Designing a minibinder for SOSS complex subunit B1

The target is SOSS complex subunit B1 from Colocasia esculenta.

Target sequence: MMILLKDIVPSAANSVNTKFILLEKGNIRASKKCVVVNGVNKLQETKECMTLVADESASVHFLLWNTECEAFEPGDIVQLTNGIFSYHRNKLVLRSGRKGKAEKVGEFTMLFVEKPNMSEVQWQANESDAKKLKESVTSTELQKPPS

Starting binder: NEEELSEIERTIRRQFRLIKNGIERFLKRKDLSAEKRERLNRIRREFERKAEEAEDDSEAAQKIAEEAREALAAVQAQ

The predicted pose of the binder on its target:
Amino acid sequence: MMILLKDIVPSAANSVNTKFILLEKGNIRASKKCVVVNGVNKLQETKECMTLVADESASVHFLLWNTECEAFEPGDIVQLTNGIFSYHRNKLVLRSGRKGKAEKVGEFTMLFVEKPNMSEVQWQANESDAKKLKESVTSTELQKPPS
Amino acid sequence: NEEELSEIERTIRRQFRLIKNGIERFLKRKDLSAEKRERLNRIRREFERKAEEAEDDSEAAQKIAEEAREALAAVQAQ
Repeated sequence: MMILLKDIVPSAANSVNTKFILLEKGNIRASKKCVVVNGVNKLQETKECMTLVADESASVHFLLWNTECEAFEPGDIVQLTNGIFSYHRNKLVLRSGRKGKAEKVGEFTMLFVEKPNMSEVQWQANESDAKKLKESVTSTELQKPPS
Repeated sequence: NEEELSEIERTIRRQFRLIKNGIERFLKRKDLSAEKRERLNRIRREFERKAEEAEDDSEAAQKIAEEAREALAAVQAQ
């Protein structure tokens, strides 16, 4: 089920199905680690690239990883299937994750707004929800603060 | 209010940059007909002219960006 960016809620679930236009693409950050695979030393590279994306309702930071980092350019319209909206390195971001898929479906003609940015919204659990989170291992939803 | 106005200006600059880059990417396509190339060059010229005229008027700038996106969509649909 397709959902507007303004309606996403932080969750550990791969449940976000949405479409947006890529507005800005940050620098690719790469790290290399030497690992042993089948008794042979290999360099294994992981790449990340933070982007700003938007639809008609809101914007959000969208984290590209590995091959995604080179697959998209500003102006591309991207469809995200089974994405995750959750914290990564203390920043709330949208990403495809292991189970999701991001694919280009168009270019340039999508209407967008840049506010609110869903990564910048102050997401808070009220005192009741914080207590319940300790009691429910399956609940990770947070309430959206009033704007 | 000054922070809010600065963000609007930043958004408009980004919209204009995306439009300019989009036109340039279309013009570099190898399968582009002469008719589409002429239409794209006309869109670019009109967009650049209007963008210069809409210096401080954020409402006018938004309308210019929307018009350019619509024109690009029409060329893309041909």

Every structure and every shift in binding described here is a computed prediction, and none has been checked by experiment.

Round 1. Problem: Glu7, in the binder's first helix, forms a salt bridge with the target's Lys115. What does E7D do?

Solution: Predicted binding stays about the same, so Glu7 remains. The shorter aspartate only grazes Lys115, which suggests that this bridge contributes little.

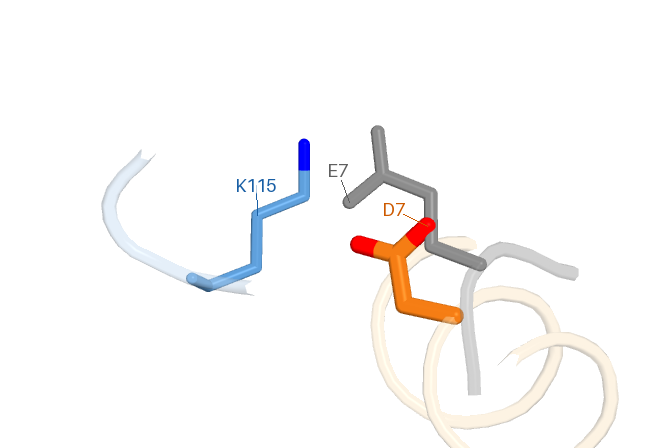
E7D beside the target's Lys115, with the old side chain in gray, the new one in orange and the target in blue. These views use one predicted model apiece and draw its polar contacts as dashes; some don't hold up in repeat predictions, and the text doesn't count them.

Round 2. Problem: Ala73, in the binder's third helix, rests against the target's Thr109. How does A73V fare?

Solution: The swap makes no clear difference to predicted binding and is dropped. Valine keeps the contact, and the binder's Arg14 now meets the target's Leu52. The extra bulk seems merely tolerated.

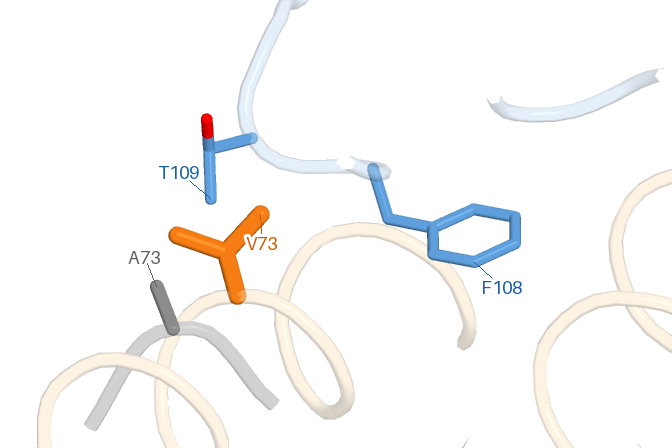
A73V with the target's Phe108 and Thr109.

Round 3. Problem: Glu66, also in the third helix, just brushes the target's Leu111. What happens with E66F?

Solution: Binding is predicted to hold level, and Glu66 stays. The ring lies against Leu111, but the binder's Arg25 leaves the target's Phe108, so gain and loss may cancel.

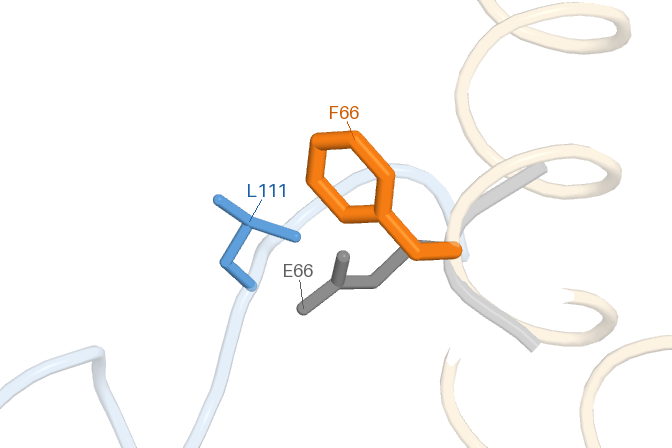
E66F with the target's Leu111.

Round 4. Problem: Thr11, in the binder's first helix, touches and hydrogen-bonds to the target's Glu114. What follows from T11H?

Solution: This swap is predicted to improve binding, giving a new best design so far. Histidine keeps both interactions and also reaches the target's Phe112, probably because its ring combines polar nitrogens with a flat packing face. The binder's Phe26 and Arg69 also pick up the target's Glu107 and Leu111, respectively.

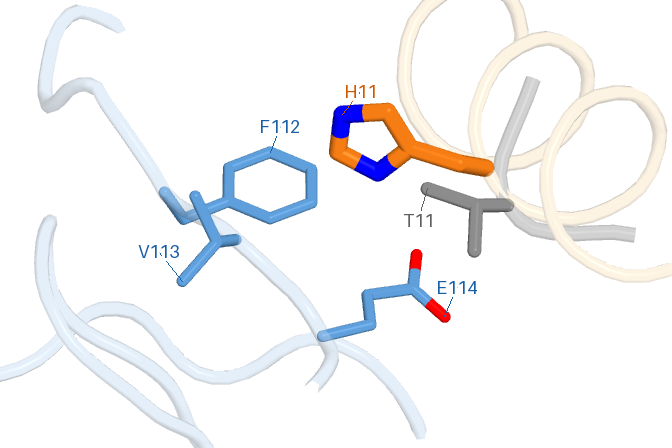
T11H with the target's Phe112, Val113 and Glu114.

Round 5. Problem: The binder's Arg14, in the first helix, lies against the target's Leu23 and Glu114 and forms salt bridges with Glu24 and Glu114. How does R14K compare?

Solution: Lysine is predicted to impair binding, so arginine stays. Both bridges survive, though the binder's Glu7 loses the target's Lys115. Arginine's broad guanidinium group may engage two carboxylates better than a single amine can.

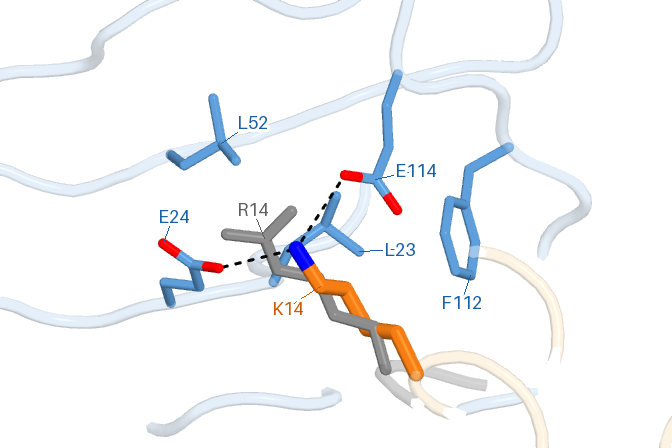
R14K with the target's Leu23, Glu24, Leu52, Phe112 and Glu114.

Round 6. Problem: Leu72, in the binder's third helix, hardly reaches the target's Thr109. What is the effect of L72Q?

Solution: The swap is predicted to impair binding and is set aside. Glutamine skims the target's Phe108, while the binder's His11 gains the target's Val113 and its Phe26 loses Glu107. With so little direct contact, leucine may matter mainly for holding the binder's helices in place.

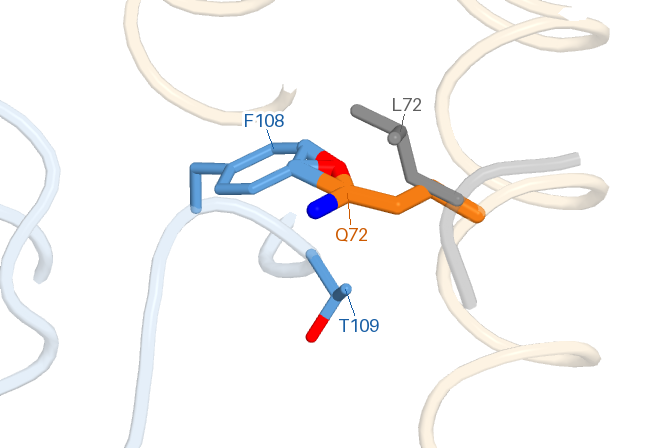
L72Q with the target's Phe108 and Thr109.

Round 7. Problem: Asn21, in the binder's first helix, makes only glancing contact with the target's Phe108. What does N21Y bring?

Solution: Predicted binding hardly moves, and the swap is not kept. Tyrosine settles against Phe108, but pairing the rings is apparently not enough to help.

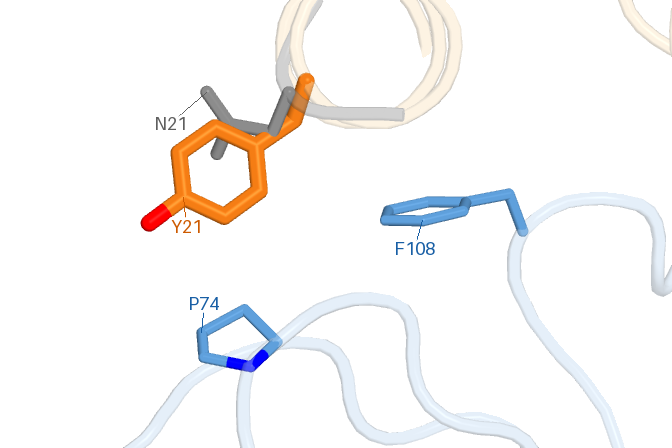
N21Y with the target's Pro74 and Phe108.

Round 8. Problem: Phe26, further along that helix, leans on the target's Glu107 and Phe108. How does F26Y turn out?

Solution: No real change in binding is predicted, so Phe26 stays. Tyrosine holds no lasting target contact, but the binder's Gln76 gains a hydrogen bond to the backbone of the target's Glu107, which may compensate.

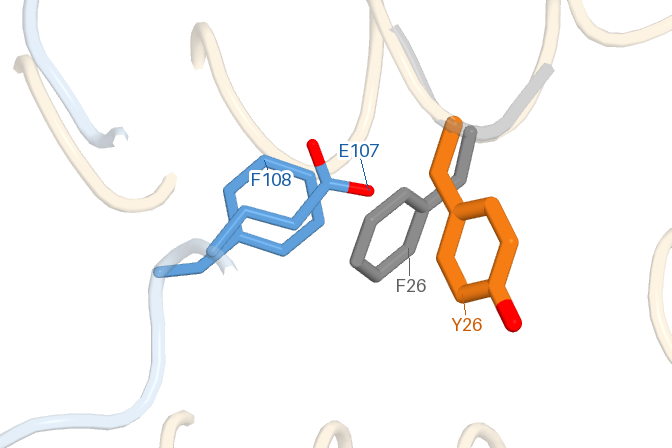
F26Y with the target's Glu107 and Phe108.

Round 9. Problem: The binder's Arg14 spans the target's Glu24 and Glu114 while touching Leu23. What comes of R14S?

Solution: Serine is predicted to impair binding and is discarded. It offers just a hydrogen bond to Glu114, although the binder's Arg17 takes up a bridge with Glu24. Together with the lysine result, this suggests that the site favors arginine's shape as well as its charge.

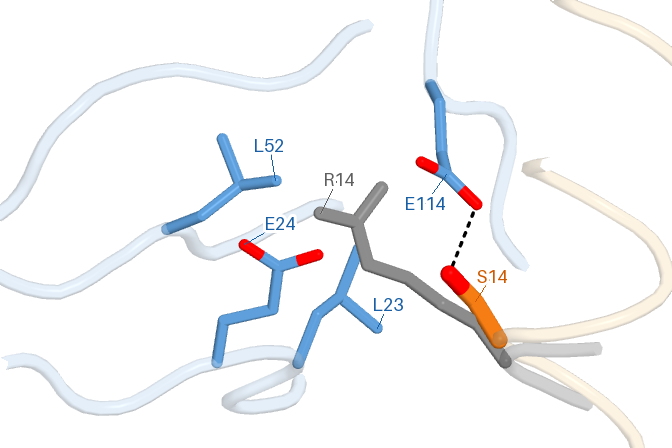
R14S with the target's Leu23, Glu24, Leu52 and Glu114.

Round 10. Problem: The binder's His11 contacts the target's Phe112 and Glu114, hydrogen-bonding to the latter. What does H11Y do?

Solution: The larger ring is predicted to impair binding, so histidine is retained. Tyrosine still touches both residues, but its hydrogen bond goes to the backbone of Phe112. Histidine probably suits the site because it reaches Phe112, unlike threonine, and bonds to Glu114, unlike tyrosine.

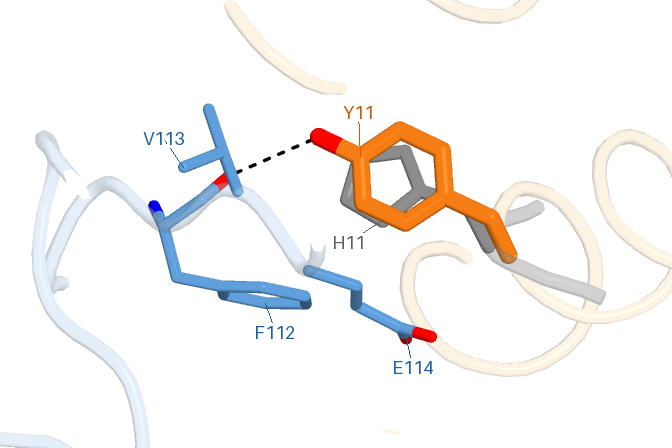
H11Y with the target's Phe112, Val113 and Glu114.

Round 11. Problem: The binder's Phe26 sits against the target's Glu107 and Phe108. How does F26I fare?

Solution: Predicted binding is essentially unchanged, and the swap is left out. Isoleucine keeps only Phe108, while the binder's His11 gains the target's Val113 and its Arg69 loses Leu111. In this design the ring seems dispensable.

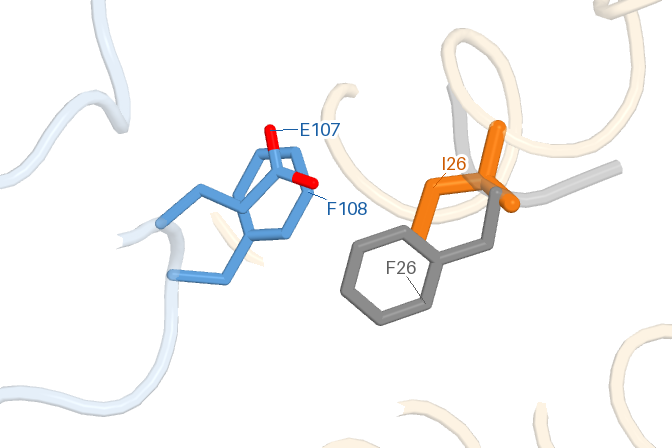
F26I with the target's Glu107 and Phe108.

Round 12. Problem: The binder's Asn21 only grazes the target's Phe108. What happens with N21R?

Solution: Arginine is predicted to improve binding and joins His11 in the best design so far. It lies against Phe108, while the binder's Arg25 gives up a salt bridge with the target's Asp76. Tyrosine reached Phe108 without benefit, so the positive charge may be what counts, next to an aromatic ring and near acidic target residues.

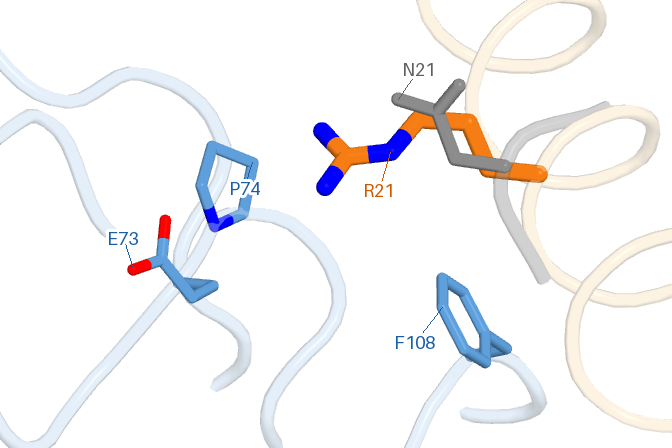
N21R with the target's Glu73, Pro74 and Phe108.

Round 13. Problem: The binder's Leu72 has only a faint contact with the target's Thr109. What does L72V change?

Solution: Valine is predicted to impair binding, so leucine stays. Contact with Thr109 firms up and the binder's Arg25 regains the target's Asp76, but the binder's Phe26 leaves Phe108. Shorter and less comfortable in a helix, valine may support the fold less well.

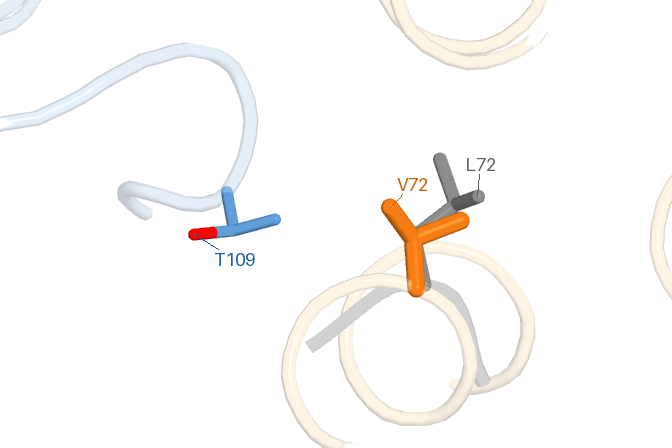
L72V with the target's Thr109.

Round 14. Problem: With Arg21 in place, the binder's Phe26 still touches the target's Glu107 and Phe108. How does F26I go in this setting?

Solution: This time the swap is predicted to impair binding, and it is rejected. Isoleucine has no stable target contact, and new salt bridges from the binder's Arg21 and Arg25 to the target's Glu73 and Asp76 apparently do not compensate. A swap's effect can depend on its neighbors.

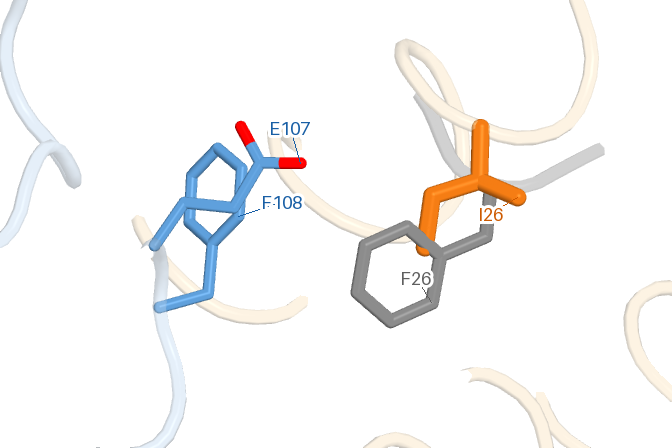
F26I with the target's Glu107 and Phe108.

Round 15. Problem: Ile19, in the binder's first helix, has no consistent contact with the target. What is the effect of I19A?

Solution: The swap is predicted to improve binding and is carried into the best design so far. Alanine makes no lasting contact either, but the binder's Leu18 gains the target's Phe108 and its Arg69 hydrogen-bonds to the backbone of Thr109. The binder's Phe26 loses both its target contacts. The effect looks indirect, with the smaller side chain perhaps letting the helices settle differently.

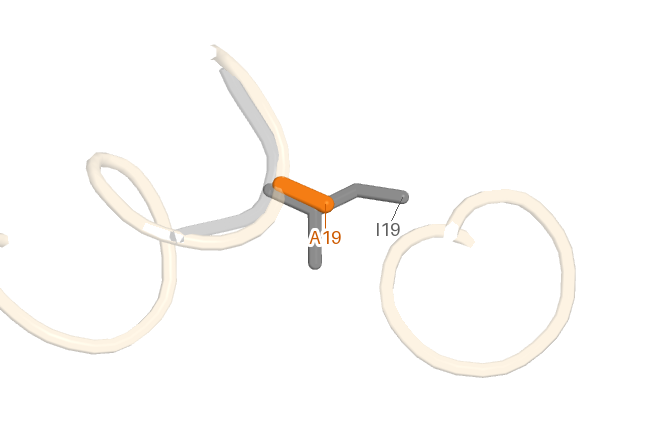
I19A, with no target residue near enough to draw.

Round 16. Problem: In the design carrying Ala19, the binder's Leu72 still just skims the target's Thr109. What does L72V do here?

Solution: Again it is predicted to impair binding and is dropped. Valine and the binder's Ala19 both reach the target's Phe108, but the binder's Leu18, Arg21 and Arg25 all lose it. Valine also touches Thr109, yet leucine seems better at keeping the surrounding side chains in position.

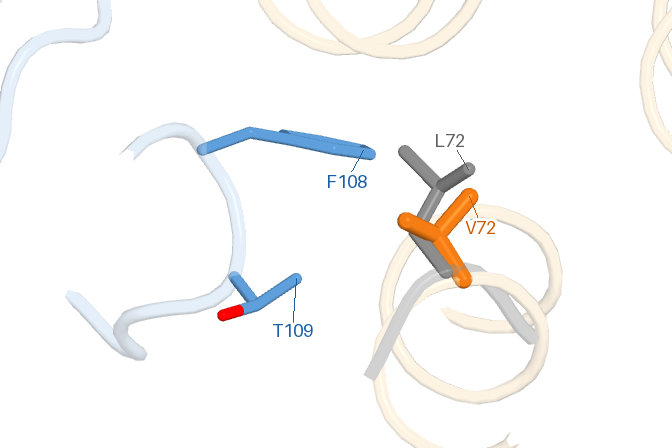
L72V with the target's Phe108 and Thr109.

Round 17. Problem: Gly22, in the binder's first helix, lightly touches the target's Phe108. How does G22Q fare?

Solution: Glutamine is predicted to impair binding severely, so glycine remains. The new side chain contacts the target's Glu107 and Phe108 and hydrogen-bonds to Glu107. However, the binder's Arg21 and Arg25 shift off Phe108 toward the target's Pro74, and its Arg69 loses the bond to Thr109. Glycine probably leaves room that Phe108 needs.

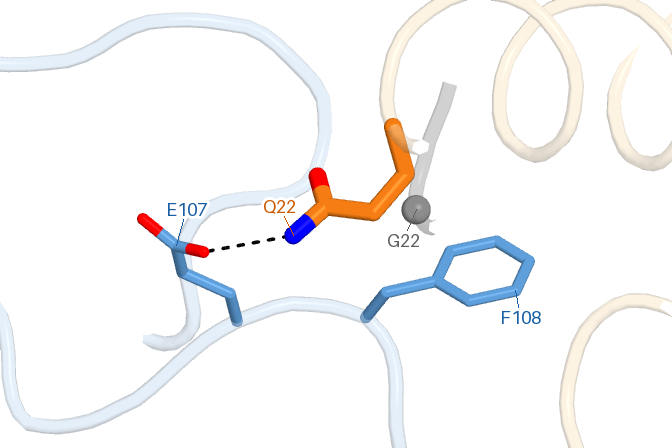
G22Q with the target's Glu107 and Phe108.

Round 18. Problem: Arg42, in the binder's second helix, makes no sustained target contact. What follows from R42D?

Solution: Reversing the charge leaves predicted binding much as it was, and the swap is not adopted. Aspartate also stays clear of the target. The binder's Glu7 loses the target's Lys115, again suggesting a minor bridge.

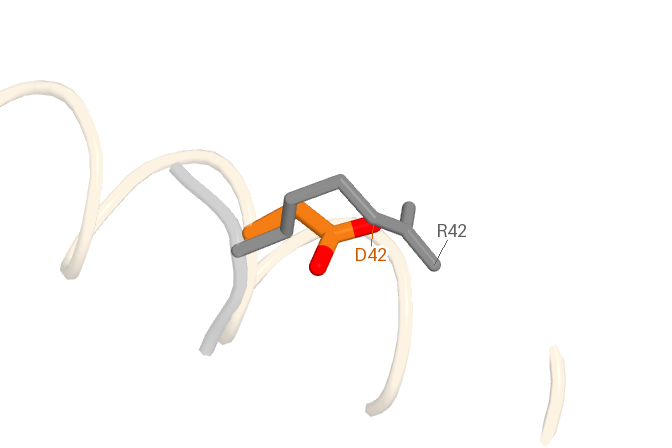
R42D, with no target residue close enough to show.

The best design overall carries T11H, I19A and N21R. It is predicted to bind far better than the start, with a confidently modelled interface.

Final binder: NEEELSEIERHIRRQFRLAKRGIERFLKRKDLSAEKRERLNRIRREFERKAEEAEDDSEAAQKIAEEAREALAAVQAQ

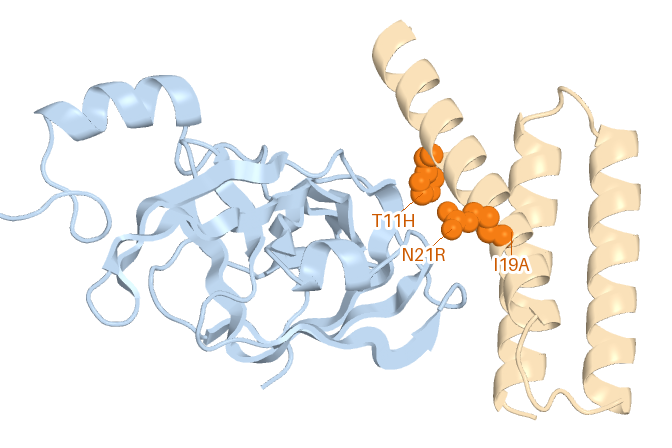
The whole final complex, with the target in pale blue, the binder in pale orange and the changed side chains as orange spheres.

The predictions favor a binder whose first helix follows the target's stretch from Glu107 to Lys115. At the target's Glu114, they favor histidine at binder position 11, pairing a hydrogen bond with packing against Phe112 and Val113, and arginine at 14, bridging to Glu24 as well. The binder's Gln15 and Leu18 cover the target's Phe112.

Around the target's Phe108, the favored arrangement is hydrophobic Leu18 and the long, positive Arg21 and Arg25, with glycine at 22 leaving space and a small alanine at 19. The binder's Arg25 and Arg29 form salt bridges with the target's Glu107. From the third helix, Arg69 and Ala73 meet the target's Thr109, while Leu72 is best left alone.

The predictions argue against shortening the binder's Arg14, putting tyrosine at 11, crowding position 22 or pulling side chains off the target's Phe108. An added contact seems to help only when it leaves this central arrangement intact.